Reading a minibinder interface against a urease accessory protein

The target was the urease operon 23 kDa accessory protein, or possibly one domain of it. Its binding site comprised two helical stretches and their neighboring loops, one of them rich in glycine.

Target sequence: MQSGRVIMIVGNGDVPEGAAATIDAADLVIRFNDCRSVGKGGSRTDIIAVCNTGRPALSMLGGGRWKTSAAVRQARELWSVRSGARFAAMRAALAGTHPDLDDFCDDYTAGFESFARATARKHRVIAAETHDRLERDLARFAPSPYVAPSSGLVVIADIVSSFAAAGDDVVLAGFGHIGWQWHPFAAERRYVDALAAQGRLRRLHPFASSDLPQGA

Starting binder, 71 residues: MSLETAKEYEEEVTEAMESVDKLIDELKEEVKKSGGEEAEAIKEMVKIAKKTLMNLSKIKNMLLAEIRKKQ

Co-folded model of the target and the binder:
């Protein structure tokens, strides 16, 4: 037995030129939300991880044509990244510190569950324990003040700690670690780089250039 | 229900959903311009519109299931 699966985690940032064929040849491809990486990042989509709280969740379920998009039609599994109870518990504190995030904690997990069931898809919520473990581990990388880790980082942490089996080759594409100010992207980059140094995952092409301006 | 009819209804529901989604954003902007009792009334409209959108979303799910079954 020479290898396990190739698990490709494709963020919504820029992917290396020519990466599409490599991504589509993987055994499992995980994309995020509206799957903006489709095209340059290939088309294969087995799992979509969704931000299941706030306005983005409402937009996916109700606003645009997300439900009938090519990536969503192909994916047979959805992952709701946020623990509804954990994010509901944040509401009071956020009202004081970030009053402009008035719907950030609105929980749409049931909407994704209903969609998945009606359309013969699996659905799971990433366990609260993954969030707890991630925030403890992330603290070691001196994060700036933040509201929550990015959905990309939560999925990476979940895959590395529990979803991937021994021998699986976990590969990242499309993670520039830039975007919303209340995700601790600089620390997230350091966290991912540490995992890569440990051989727990790898970037599709070495993430050596700070001039790759992308977010997950 | 025929496949063709299910697809027609799915598109009609999608258009209704897009309209309500747009209304939610417009009402939220109106809240920012408002104060007191008026702002609270508009916030209640936003709440109702979000529930309406999620109910339409459920109908869309049922139509998508019908389309899959008939293809």
């Amino acid at each position: 037995m020479q290898s396990g699966r190739v698990i490709m985690i494709v963020g919504n940032g820029d992917v290396p030129e020519g990466a599409a064929a490599t991504i589509d040849a993987a055994d499992l491809v995980i994309r995020f939300n509206d799957c903006r990486s489709v095209g340059k990042g290939g088309s294969r989509t087995d799992i979509i991880a969704v931000c299941n709280t706030g306005r983005p969740a409402l937009s996916m379920l109700g606003g645009g044509r997300w439900k009938t998009s090519a990536a969503v039609r192909q994916a047979r599994e959805l992952w709701s990244v946020r623990s509804g109870a954990r994010f509901a518990a944040m509401r009071a504190a956020l009202a004081g510190t970030h009053p402009d995030l008035d719907d950030f904690c609105d929980d749409y997990t049931a909407g994704f569950e209903s969609f998945a069931r009606a359309t013969a898809r699996k659905h799971r919520v990433i366990a609260a324990e993954t969030h707890d473990r991630l925030e403890r581990d992330l603290a070691r990388f001196a994060p700036s003040p933040y509201v929550a880790p990015s959905s990309g980082l939560v999925v990476i942490a979940d895959i590395v700690s529990s979803f991937a089996a021994a021998g699986d080759d976990v590969v990242l594409a499309g993670f520039g670690h830039i975007g919303w100010q209340w995700h601790p992207f600089a620390a997230e980059r350091r966290y991912v780089d540490a995992l890569a140094a440990q051989g727990r995952l790898r970037r599709l092409h070495p993430f050596a250039s700070s001039d790759l301006p992308q977010g997950a | 229900m025929s496949l063709e009819t299910a697809k027609e209804y799915e598109e009609e529901v999608t258009e209704a959903m897009e309209s309500v989604d747009k209304l939610i954003d417009e009402l939220k902007e109106e809240v920012k311009k408002s104060g007191g009792e008026e702002a609270e009334a508009i916030k209640e409209m936003v709440k109702i519109a979000k529930k309406t959108l999620m109910n339409l979303s459920k109908i869309k799910n049922m139509l998508l299931a019908e389309i899959r079954k008939k293809q």

In the starting model, binder helix 1 supplied salt bridges, from E11 and E18 to target R65 and from D21 and D25 to target R55. Helix 2 laid L53 and M54 across a patch formed by target L58, L61, G62 and Y108, while binder S57, K60, N61 and L64 gathered around target K67.

All structures and outcomes here were computed, and none was measured in an experiment. Each mutant was made from and compared with the parent, meaning the best design up to that point. Residues belong to the binder unless marked as the target's.

E11W was predicted to bind more weakly than the parent. On helix 1, E11 had formed a salt bridge with target R65, which tryptophan only grazed. The large ring apparently offered too little to replace the charge pair.

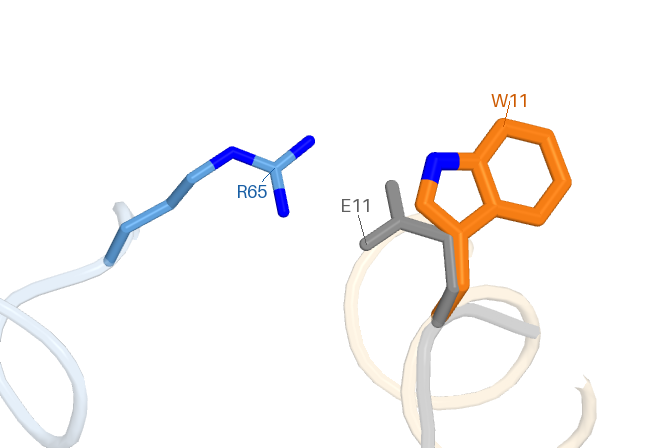
E11W beside target R65, with the old side chain in gray, the new one in orange and the target in blue. Throughout, dashed lines are the polar contacts of just the one model drawn; the description keeps to bonds found in a majority of the models.

The I24Q+M54I+S57Q mutant was expected to associate far less readily than the parent. On helix 2, M54 had rested against target L58, L61 and Y108, and S57 had hydrogen bonded to target K67 and the backbone of target L61. On helix 1, I24 had made only marginal contact. A branched residue at 54 or a longer one at 57 may have fitted poorly, but the mutant could not be placed reliably on the target, leaving the cause open.

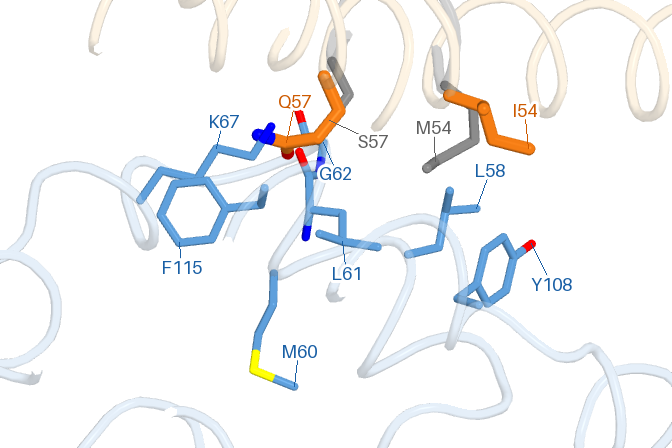
M54I+S57Q laid onto the parent's pose, near target L58, L61, K67 and Y108.

The computed verdict on D25M+N61D+L64I was essentially unchanged binding. Position 25 traded its salt bridge with target R55 for packing, while position 61 turned a hydrogen bond with target K67 into a salt bridge. I64 kept the contacts of leucine and added target T68. Gains and losses may have canceled, and the parent was retained.

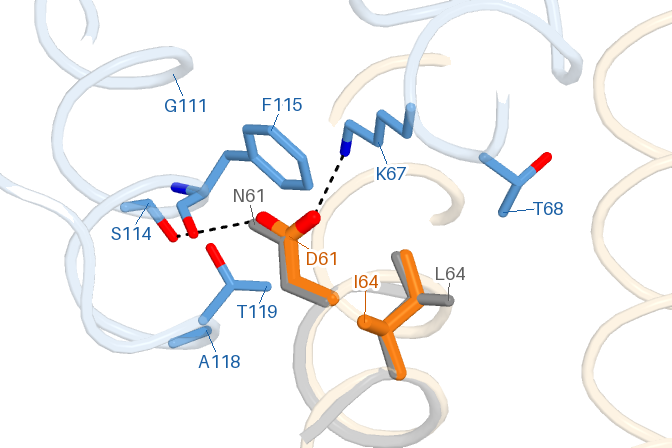
N61D+L64I among target K67, T68, F115 and T119.

With D25S+L53F+L64F, the binder was predicted to hold the target far less strongly. The changes removed the acid paired with target R55 and enlarged two leucines, one against target L58 and G62 and the other against target K67 and T119. Lost charge and crowding were both plausible, although no dependable model of the complex emerged to distinguish them.

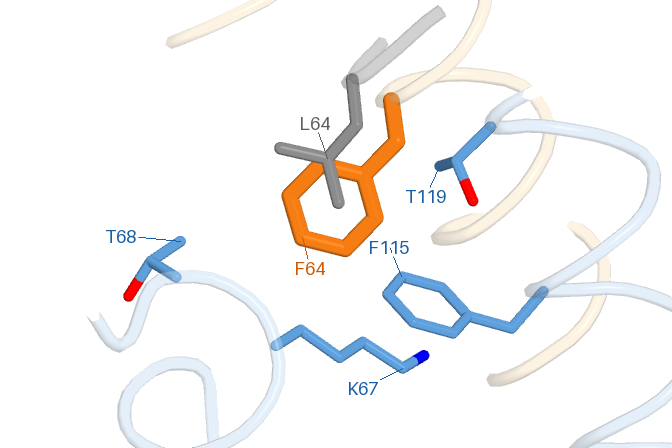
L64F with target K67, T68, F115 and T119.

When D21V+K50H+N61S was modeled, the complex was greatly destabilized. In the parent, D21 had paired with target R55, K50 on helix 2 with target D106, and N61 had hydrogen bonded to target K67. The mutant's placement was uncertain, but it put three polar links at risk together, which may have been more than the interface could absorb.

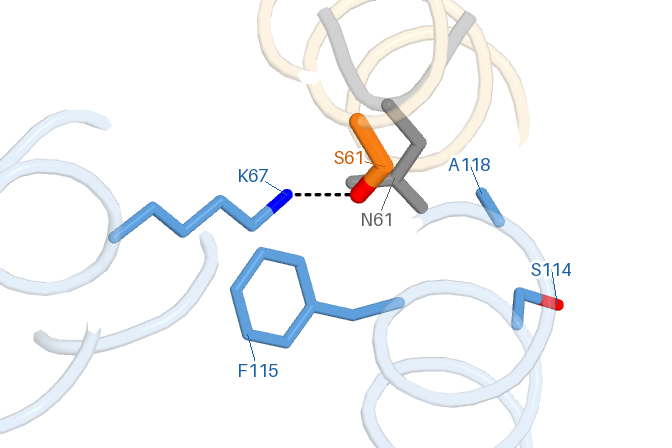
N61S with target K67, S114, F115 and A118.

Against the parent, D21Y+D25E+M54W came out far weaker in the prediction. Y21 spread over target L58, S59, G62 and G63, but both salt bridges to target R55 vanished, since even the acidic E25 found no lasting partner. Of methionine's three neighbors, W54 kept only target L61. Larger side chains, then, did not guarantee a better fit.

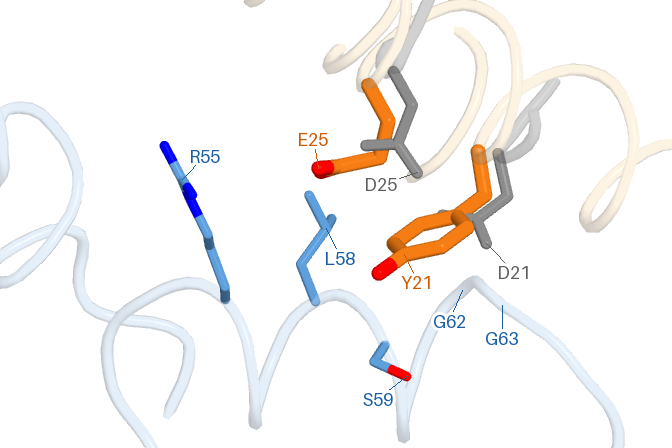
D21Y+D25E near target R55, L58, S59, G62 and G63.

The K58E mutant was predicted to associate more readily, and it became the parent. Lysine at this helix 2 position had scarcely reached target S114, whereas glutamate hydrogen bonded to it. A carboxylate is a good acceptor for a serine hydroxyl, so the new bond was a likely source of the gain.

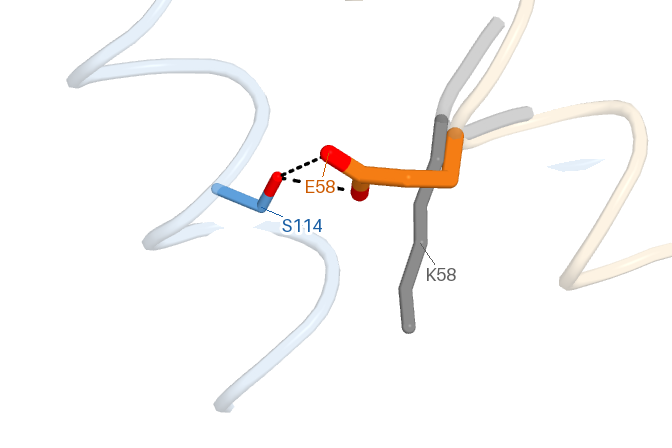
K58E beside target S114.

For D21Y+M54Q+S57W, the modeled verdict was greatly reduced binding. These changes removed an acid facing target R55, put a polar amide on the hydrophobic patch, and replaced the small serine bonded to target L61 and K67 with a bulky ring system. Any of them could have done harm, and no trustworthy arrangement of the two chains was found.

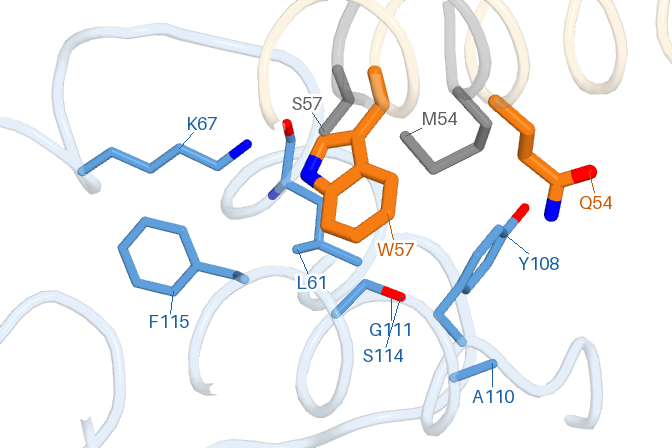
M54Q+S57W among target L61, K67, Y108 and F115.

Given T14Y+I24F+L53F, the binder was expected to bind much less strongly. Each ring found a surface: on helix 1, Y14 lay against target G64 and R65 and F24 against target L58, while F53 kept leucine's neighbors. Elsewhere, despite some new contacts, E18 lost its salt bridge to target R65, and K50 lost its hold on target L58 and D103. The added bulk may have shifted the binder away from those partners.

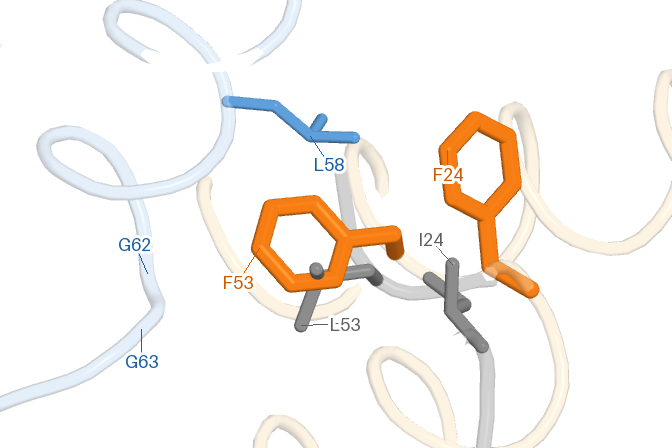
I24F+L53F with target L58, G62 and G63.

Modeling M17Q+L53Y+K60N gave a more stable complex, and all three changes were carried forward alongside K58E. On helix 1, M17 had simply leaned on target G62, but Q17 added hydrogen bonds to the backbone of target L61 and G63. Y53 kept its packing and bonded to the backbone of target L58 and G62. N60 gave up lysine's bond to the backbone of target G64, instead touching target G63 and hydrogen bonding to target K67, while E10 and T14 now bonded to target G64. Glycine leaves backbone accessible to polar partners, which could explain the gain, but this mutant alone could not assign the credit.

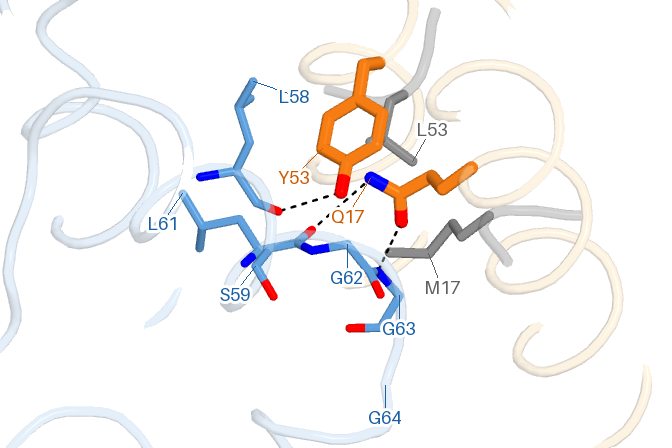
M17Q+L53Y along target L58, L61, G62, G63 and G64.

Q17G+E44K+R68L and the new parent were predicted to be about equivalent, so the parent stayed. G17 lost glutamine's contacts, position 44 on helix 2 had no stable target partner in either form, and L68, near the end of that helix, settled against target T119. D21 gained hydrogen bonds to target R55 and S59. Either the bonds of Q17 were worth little or other contacts compensated.

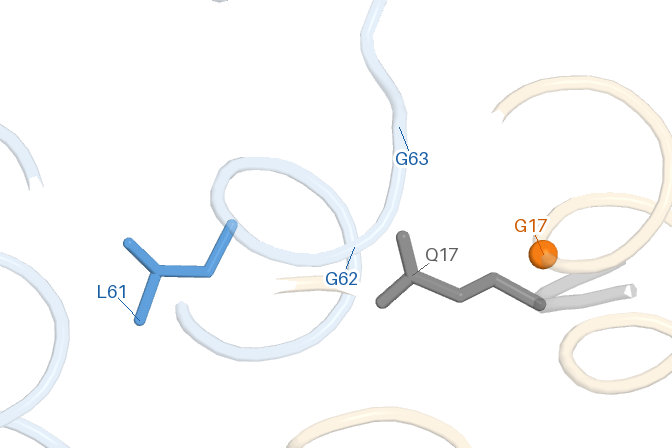
Q17G beside target L61, G62 and G63.

The N60K reversion was computed to associate far less readily than the parent. Lysine bonded to the backbone of target G62, but lay against target K67 without asparagine's hydrogen bond. E10, T14 and Q17 each lost a bond to the target backbone as well. This single change showed that N60 mattered, probably because a short, neutral amide suited the space beside target K67 better than a long, positive chain.

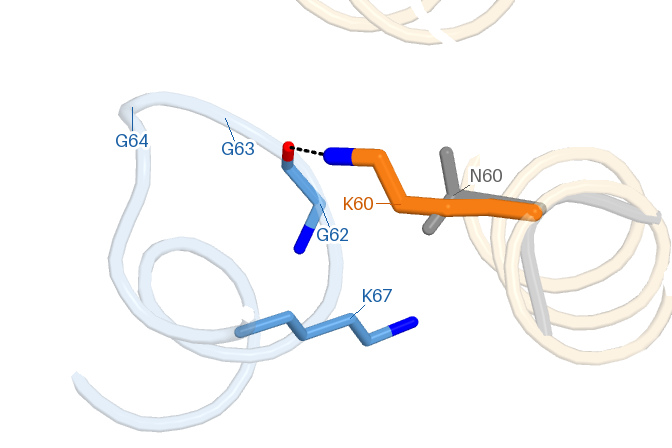
N60K with target G62, G63, G64 and K67.

The predicted verdict on Q17M+E18D+M54K was sharply reduced binding. M17 lost glutamine's hydrogen bonds, although the shorter D18 preserved the salt bridge to target R65. K54 still touched target Y108 but left target L58 and L61. A charge on that hydrophobic patch was a reasonable suspect, though it was not tested alone.

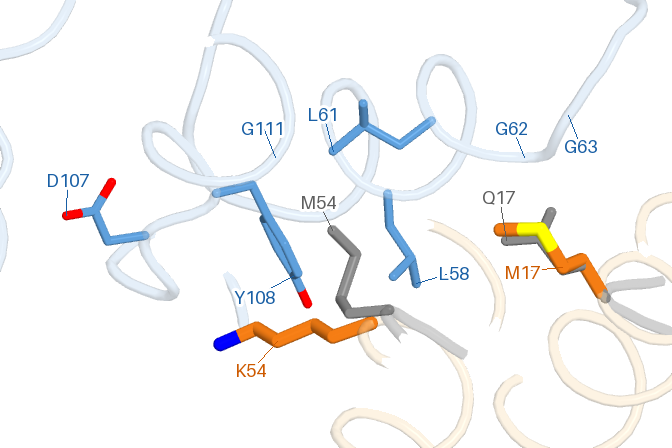
Q17M+M54K near target L58, L61, G62 and Y108.

Once changed by Q17Y+K28H+L64Q, the binder was predicted to bind far less tightly. Y17 covered target G62 and G63 without hydrogen bonding. On helix 1, K28 had formed salt bridges with target D102 and D103, whereas H28 offered just a hydrogen bond to the latter. Q64 stayed against target K67 and reached target F115, bringing a polar group to a nonpolar ring. Weaker charge pairing and poorer packing may both have contributed.

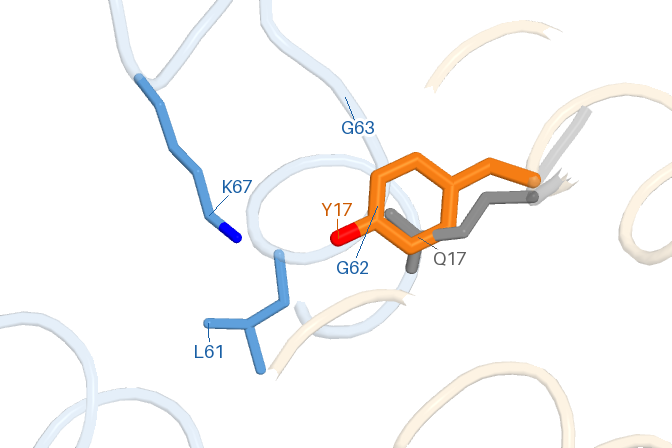
Q17Y with target L61, G62, G63 and K67.

When Q17G was modeled alone, the stability of the complex was little affected, and the parent was kept. Glycine merely brushed target G62, but E11 gained a salt bridge with target R65, and T14 came to rest against target G64 and R65. The hydrogen bonds of Q17 thus appeared dispensable, perhaps because helix 1 could engage the loop in another way.

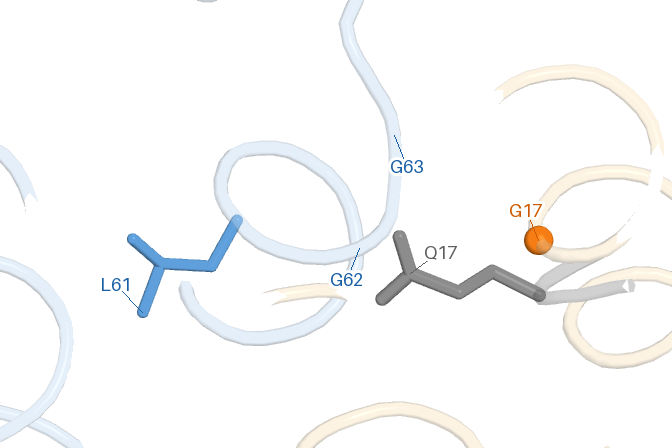
Q17G facing target L61, G62 and G63.

Compared with the parent, Q17M+N60M gave weaker predicted binding. The methionines kept contact with target G62 and G63, respectively, but could not reproduce the hydrogen bonds of the amides. Since glutamine had been dispensable at 17, the lost bond from N60 to target K67 was the more tempting explanation, although a cost from M17 could not be excluded.

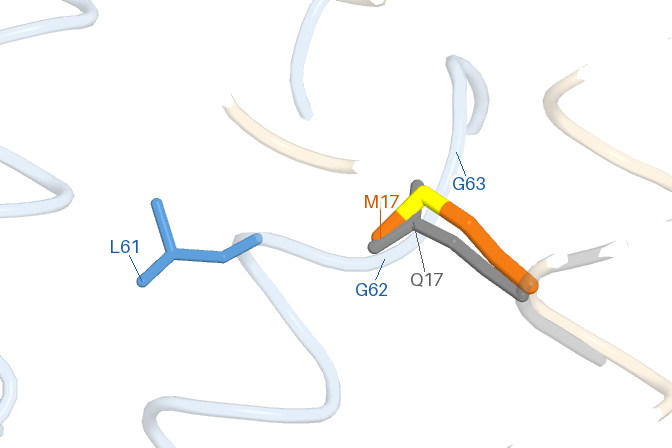
Q17M beside target L61, G62 and G63.

The T14I+E18A mutant was expected to associate about as readily as the parent and was not adopted. I14 exchanged a hydrogen bond to the backbone of target G64 for packing, and A18 gave up the salt bridge with target R65. L64 and R68 both gained contact with target T119. The salt bridge may have been worth little, as exposed ones often are, or the new packing may have offset it.

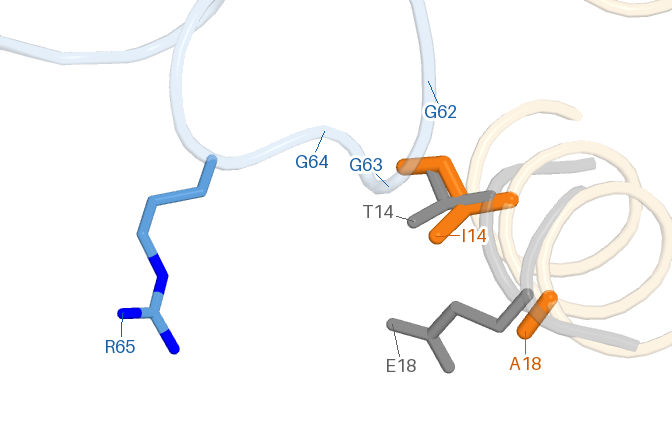
T14I+E18A along target G62, G63, G64 and R65.

The computed verdict on Q17G+Y53L was improved binding, and both changes were kept. L53 lacked tyrosine's hydrogen bonds but nestled against target L58, G62 and G63, while G17 only skimmed the loop. E10 and T14 lost their bonds to target G64, E11 and T14 engaged target R65, and D21 added a hydrogen bond with target R55. Because Q17G alone had been neutral, the comparison pointed to leucine as the better residue at 53, at least with glycine at 17. The smaller pair may have let the helices seat more comfortably around the loop.

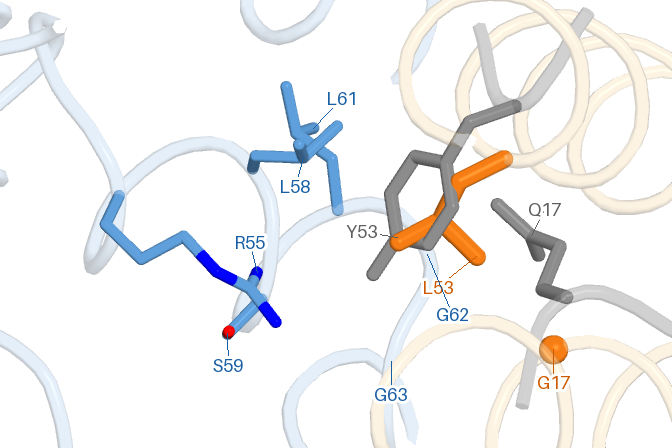
Q17G+Y53L among target R55, L58, L61, G62 and G63.

This mutant was the best design overall. It differed from the start by M17G+K58E+K60N and was predicted to bind far better, with a confidently modeled interface.

Final sequence: MSLETAKEYEEEVTEAGESVDKLIDELKEEVKKSGGEEAEAIKEMVKIAKKTLMNLSEINNMLLAEIRKKQ

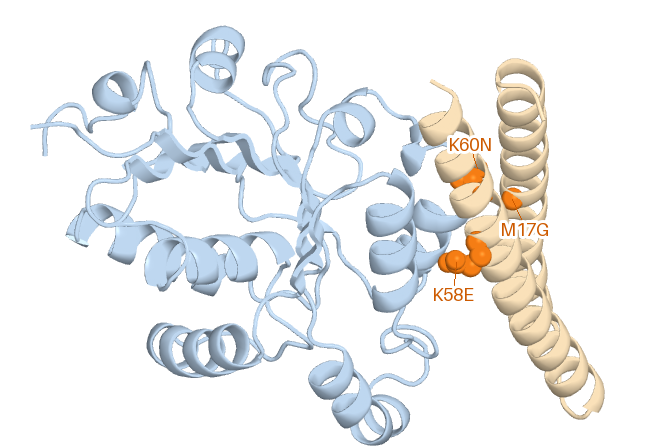
The whole final complex, with the target in pale blue, the binder in pale orange and the side chains that differ from the start as orange spheres.

Taken together, the predictions favored a helix 2 with moderately sized hydrophobic residues, L53 and M54, on the patch around target L58, L61 and Y108, and an aliphatic residue at 64 near target F115 and T119. Between them they favored short polar side chains, S57, N60 and N61, bonded to target K67, and E58 bonded to target S114. On helix 1 they favored acids, with E11 facing target R65 and D21 facing target R55, while K28 and, on helix 2, K50 met the target's acidic loop. The evidence was most direct for E11, E58, N60 and, alongside G17, L53; the rest came from contacts and combined changes.

Position 17 accepted glycine or glutamine, and positions 14, 18 and 25 tolerated some nonpolar replacements. The predictions disfavored lysine at 60 and tryptophan at 11, along with combinations that replaced D21, M54 or S57 or brought several aromatic rings into the interface. They rewarded added hydrogen bonds in some places, but beside the target's glycine loop the compact pairing of G17 and L53 fared best.